Shaping a nanobody for the GIY-YIG domain of UvrC

How can one binder suit a surface that mixes lysines and arginines, acidic glutamates and a patch of tyrosine and methionine? Charged groups need partners to replace the water they lose on binding, while nonpolar groups need a close fit. This is the problem posed by the target, the GIY-YIG domain of UvrABC system protein C from Coxiella burnetii.

Target sequence: TGSGVYQIQDAQGKVIYVGKARNLQKRVSSYFRRQLDSKTQAMMAQVQSIQTTITRNENEALLLEASFIKQFRPRYNV

Starting nanobody: QVQLQESGGGLVQAGGSLRLSCTTSGFTISTAAISWFRQAPGEEREFVGAIDGLIDDTDYADSVKGRFTISRDNAKNTFYLQMNSLKTEDTAVYYCAKAKYLGGGSHPSSYDYWGQGTQVTVSS

Numbering runs sequentially along each chain and follows no antibody scheme. Every structure and outcome here is a computed prediction, not a measurement.

At the start, the binder's CDR2 loop pairs D52 with target R27 and D59 with target K20. Its CDR3 loop sets Y101 against target Y17, K39, T40, M43 and Y76, and makes hydrogen bonds to target Y17, E65 and N77.

Assume I55Y/S109D is introduced. Is binding predicted to drop?

Result: No, it is predicted to stay about level, and the starting design is kept. In CDR2, Y55 still rests on target K26 but trades the backbone hydrogen bond there, and the contact with target R27, for a hydrogen bond to target R33. In CDR3, S109 bonds to the backbone of target N77, which D109 only grazes. Binder D57 gains a salt bridge to target K26, so gains and losses may cancel.

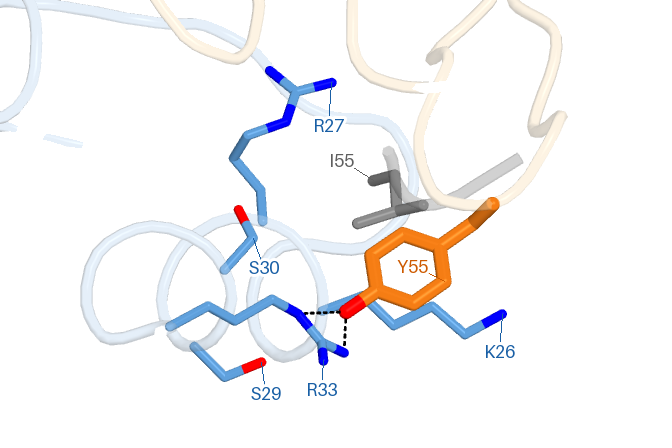
I55Y is shown with target K26, R27, S29, S30 and R33, with the old side chain gray, the new one orange and target residues blue. The close-ups each come from a single predicted structure, whose polar contacts are dashed; only those that persist from model to model count as bonds in the text.

If the I29A variant were built, would it beat the best design so far?

Result: Probably not; they are predicted to be about even, and the change is set aside. This CDR1 position makes no lasting contact with the target as either isoleucine or alanine, which may be why trimming it matters little.

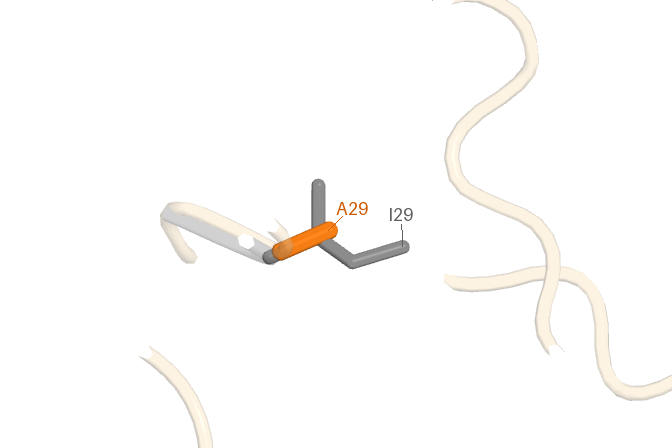
I29A is shown, with no target residue near enough to draw.

Does A33L/G53I give the target a stronger partner than the best design so far?

Result: No, a weaker one is predicted. Neither A33 in CDR1 nor G53 in CDR2 touches the target consistently, and the variant cannot be placed reliably, so contacts do not explain the loss. Larger side chains might distort the loops near binder D52.

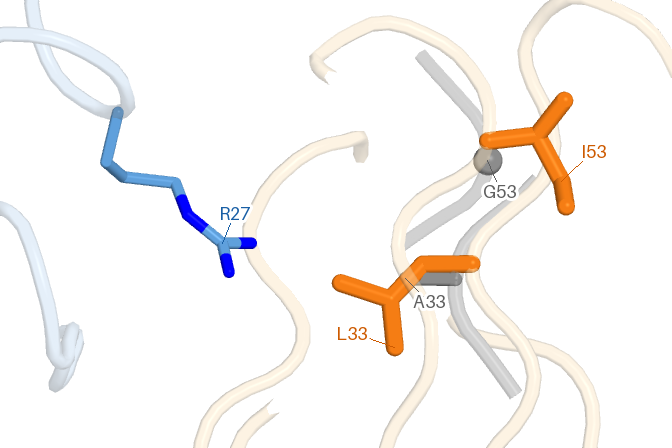
A33L/G53I is shown with target R27.

Tighter or looser binding after H107Y/S110Q?

Result: Looser, by prediction. In the starting CDR3, H107 lies against target E65, A66 and I69 on a helix, and S110 hydrogen-bonds to target N77. Both replacements are larger and may not fit, but no dependable model of the complex emerges to show what either does.

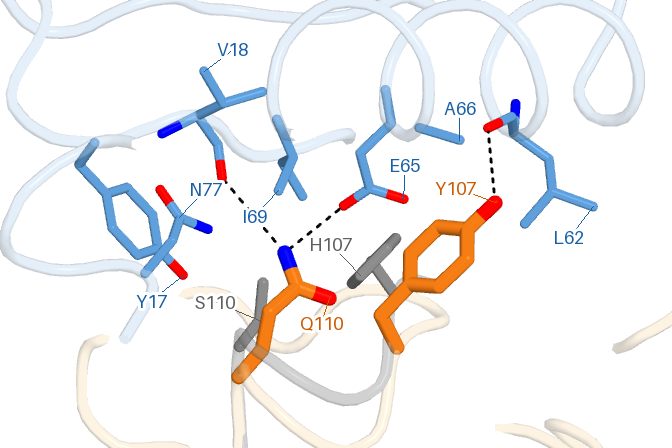
H107Y/S110Q is shown with target Y17, V18, L62, E65, A66, I69 and N77.

Suppose K100D/S106K is introduced into CDR3. Is binding expected to fall?

Result: Yes, it is expected to fall. Beforehand, K100 bonds to the backbone of target N77, while S106 touches target K20 and L62 and bonds to target E65. The variant's placement is uncertain. Aspartate cannot replace lysine as a hydrogen-bond donor, and a long lysine at 106 may be crowded, so either change could be responsible.

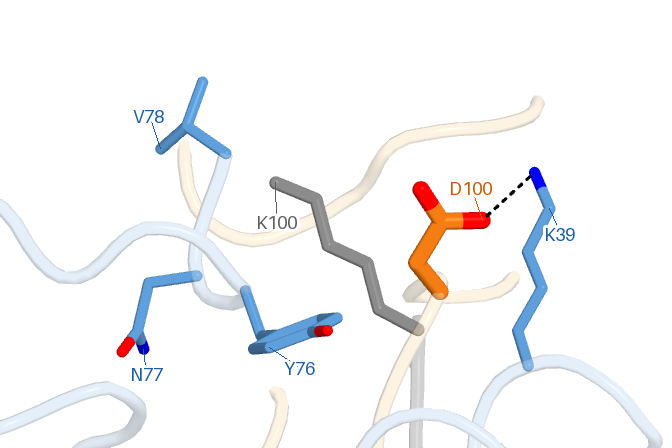
K100D is shown with target K39, Y76, N77 and V78.

Assuming Y101F/L102G were built, would it outdo the best design so far?

Result: Most likely, yes, by a slight predicted margin, and both changes are carried forward. F101 keeps the ring against target Y17, K39, M43 and Y76 but loses target T40. Position 102 gives up leucine's contacts with target S30, Y31, L36 and T40, and its backbone now hydrogen-bonds to that threonine. Binder L54 also gains a backbone bond to target R33. Glycine may let CDR3 settle closer, though this variant does not separate the two changes.

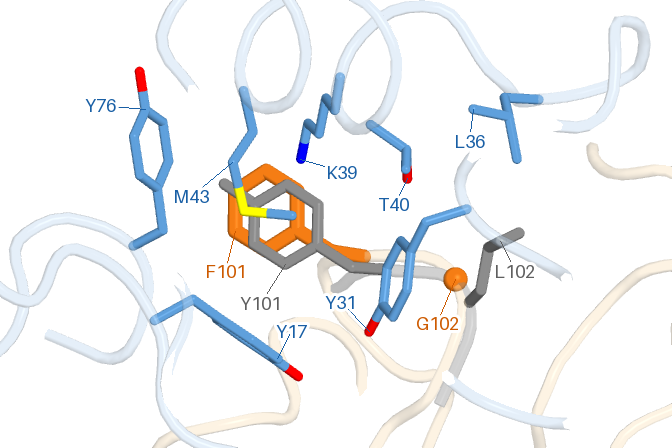
Y101F/L102G is shown with target Y17, Y31, L36, K39, T40, M43 and Y76.

Could you check whether G103M/S109Q makes a stronger partner for the target?

Result: No, it is predicted to make a far weaker one, with no clear binding arrangement. In the best design so far, the backbone of G103 bonds to target Y17 and Y31, and S109 bonds to the backbone of target N77. Methionine could push CDR3 away from those tyrosines, although the longer glutamine may also contribute.

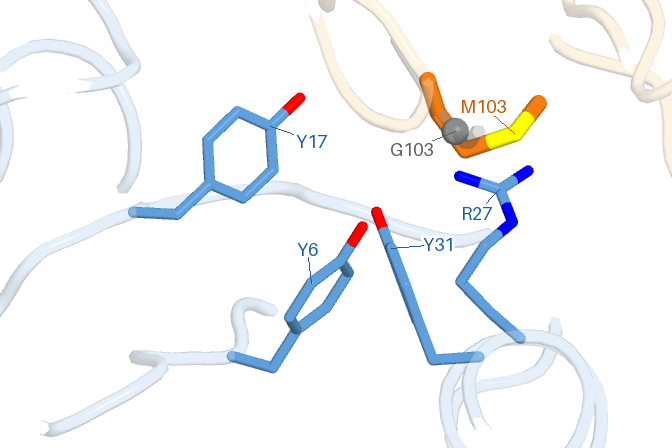
G103M is shown with target Y6, Y17, R27 and Y31.

Is binding tighter or looser after F101Y/S106G?

Result: Far tighter in the prediction, and this becomes the best design so far, carrying L102G/S106G relative to the start. The restored Y101 keeps phenylalanine's neighbors and adds a backbone hydrogen bond to target Y17. G106 loses serine's side-chain bond to target E65 and its contact with target K20, but keeps the backbone bond to E65. Binder framework residue F47 now meets target K20 and L62. Removing the serine side chain plausibly lets the surfaces close together, but the gain belongs to the pair.

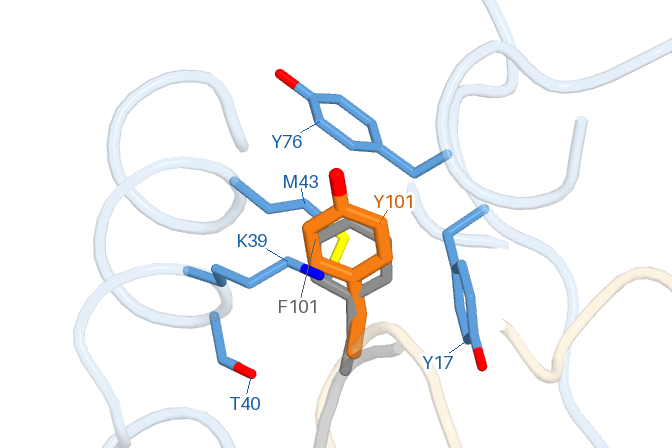
F101Y is shown with target Y17, K39, T40, M43 and Y76.

Assume D52S/G105V is introduced. Is binding predicted to weaken?

Result: Yes, it is predicted to weaken sharply, and the binder's position becomes uncertain. D52 rests against target R27 and forms a salt bridge that neutral serine cannot make. G105 only brushes target K20 and E65, but a branched valine could strain this glycine-rich stretch of CDR3.

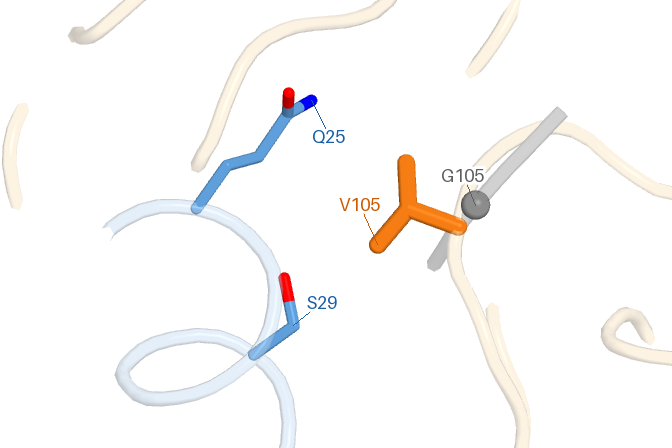
G105V is shown with target Q25 and S29, with the earlier binder overlaid on the variant's pose.

Would a D52N/I55V variant beat the best design so far?

Result: Probably not; it is predicted to fall far short. Asparagine keeps the approximate shape of D52 without the charge that pairs with target R27. Valine shortens I55, which lies against target K26 and R27. Both could loosen the hold of CDR2 on this helix, though the new contacts cannot be assigned with confidence.

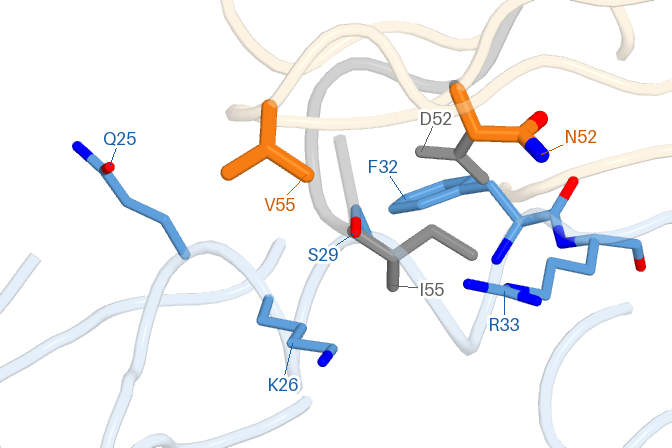
D52N/I55V is shown with target Q25, K26, S29, F32 and R33, with the earlier binder overlaid on the variant's pose.

Does A33P/G106S offer the target a stronger partner?

Result: No, the computed partner is far weaker and has no reliable placement. A33 has no steady target contact, but proline could reshape CDR1. G106 bonds to target E65 through its backbone, and restoring serine may undo the close fit there. That agrees with a preference for glycine at 106, although the proline prevents a firm conclusion.

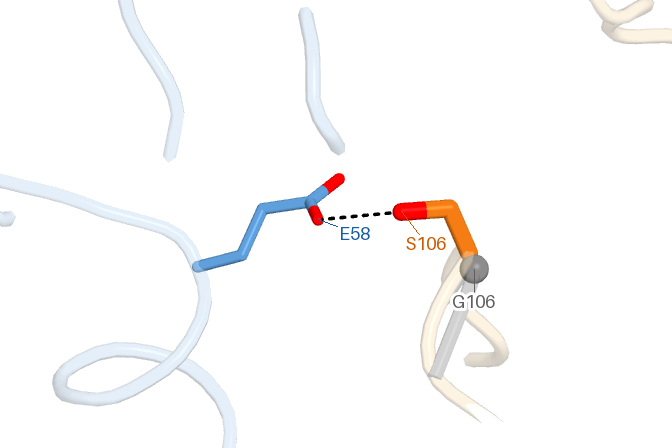
G106S is shown with target E58, with the earlier binder overlaid on the variant's pose.

Tighter or looser after Y101V?

Result: Slightly tighter, as modelled, and valine is carried forward. V101 keeps the backbone bond to target Y17 and the contacts with target Y17, K39, M43 and Y76, and adds target T40. Nearby, binder G104 takes over from G103 in bonding to target Y17, while G103 bonds to target Y31. This single change suggests that a compact nonpolar side chain can serve the patch without an aromatic ring.

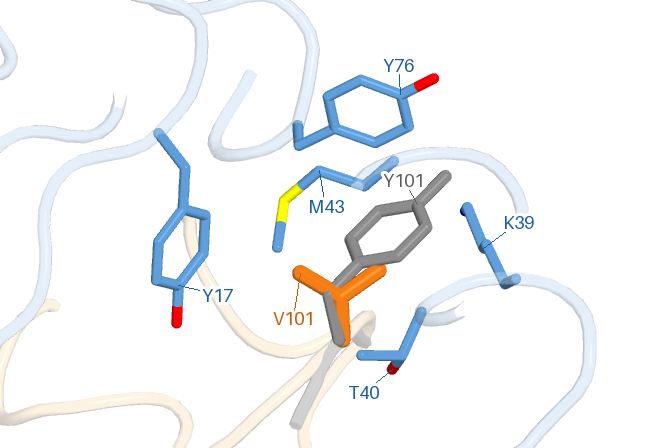
Y101V is shown with target Y17, K39, T40, M43 and Y76.

Suppose D56G/S110N is introduced. Is binding predicted to drop?

Result: Yes, a large drop is predicted, without a trustworthy structure to explain it. D56 makes only glancing contact with target K26, but glycine removes a charge and may make CDR2 too flexible. S110 hydrogen-bonds to target N77, and the larger asparagine may not reproduce that geometry.

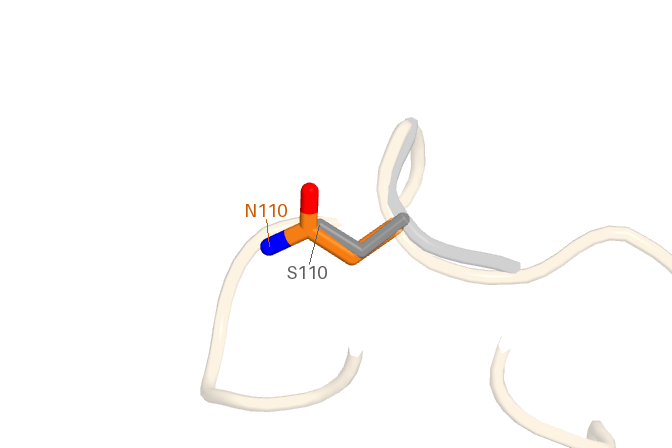
S110N is shown with the earlier binder overlaid on the variant's pose and no target residue near enough to draw.

If V101Y/G102L were built, would it surpass the best design so far?

Result: Probably not; it is predicted to fall short. L102 regains its contacts with target S30, Y31, L36 and T40, and Y101 covers the same patch as valine. However, the backbone bonds from binder 101 to target Y17, binder 102 to target T40 and binder L54 to target R33 disappear. Since tyrosine versus valine alone makes only a slight difference, leucine probably shares the blame. Backbone bonding seems to be worth more here than extra nonpolar contact.

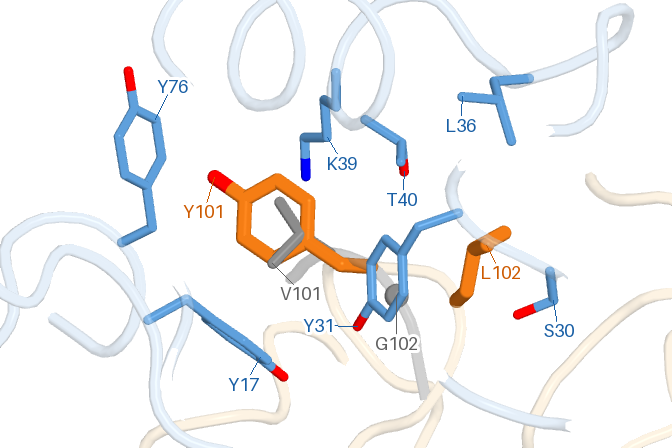
V101Y/G102L is shown with target Y17, S30, Y31, L36, K39, T40 and Y76.

Can you tell me whether D56E/D59Q gives the target a stronger partner?

Result: No, a roughly equivalent one is predicted, and the changes are not kept. In CDR2, E56 skims target K26 just as aspartate does. Q59 replaces the salt bridge to target K20 with hydrogen bonds to its side chain and backbone, and touches target A21 instead of R22. It also removes a negative charge near target E58, a relief that may offset the lost ion pair.

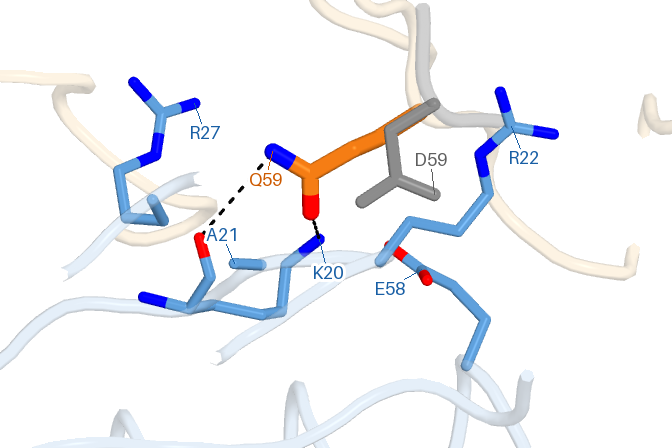
D59Q is shown with target K20, A21, R22, R27 and E58.

Does D52W/S110T leave binding tighter or looser?

Result: Far looser, according to the prediction, with no settled arrangement on the target. Tryptophan puts a bulky neutral ring where D52 pairs with target R27. Threonine keeps a hydroxyl like the one S110 offers target N77, but adds a methyl group. Losing the salt bridge is a plausible cause, though neither change is tested alone.

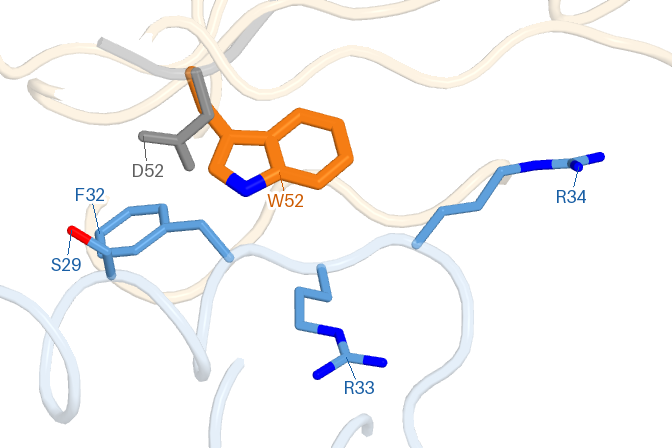
D52W is shown with target S29, F32, R33 and R34, with the earlier binder overlaid on the variant's pose.

The best design overall carries Y101V/L102G/S106G. It is predicted to bind far better than the start, and its modelled interface is moderately confident.

Final sequence: QVQLQESGGGLVQAGGSLRLSCTTSGFTISTAAISWFRQAPGEEREFVGAIDGLIDDTDYADSVKGRFTISRDNAKNTFYLQMNSLKTEDTAVYYCAKAKVGGGGGHPSSYDYWGQGTQVTVSS

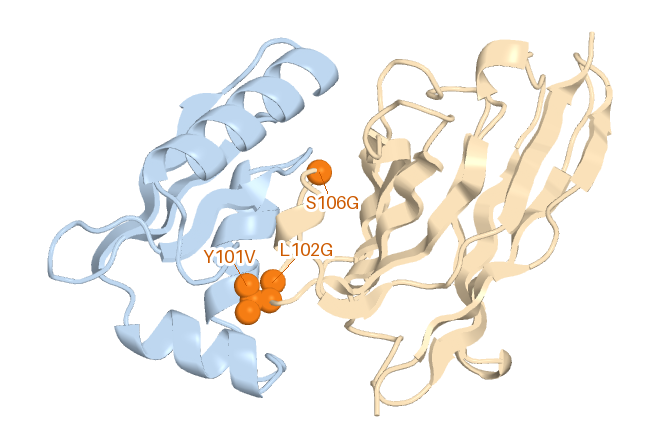
The whole final complex is shown with the target pale blue, the binder pale orange and the side chains that differ from the start as orange spheres.

What does this target want from a binder? The predictions favor a CDR3 that presents its backbone. They favor a nonpolar side chain at 101 against target Y17, K39, T40, M43 and Y76, with valine slightly ahead of tyrosine. Glycines at 102, 103, 104 and 106 then bond to target T40, Y31, Y17 and E65, respectively. Binder H107 covers target A66 and I69, binder K100 and S110 hold target N77, and framework F47 meets target K20 and L62. In CDR2, the predictions favor acidic D52 opposite target R27, while tyrosine at 55 and glutamine at 59 appear tolerable.

The predictions disfavor variants that add bulk to the CDR3 glycines, remove the charge at 52, enlarge S110 or replace the small A33. Each of these warnings rests on paired changes, so the share of any one position remains an inference.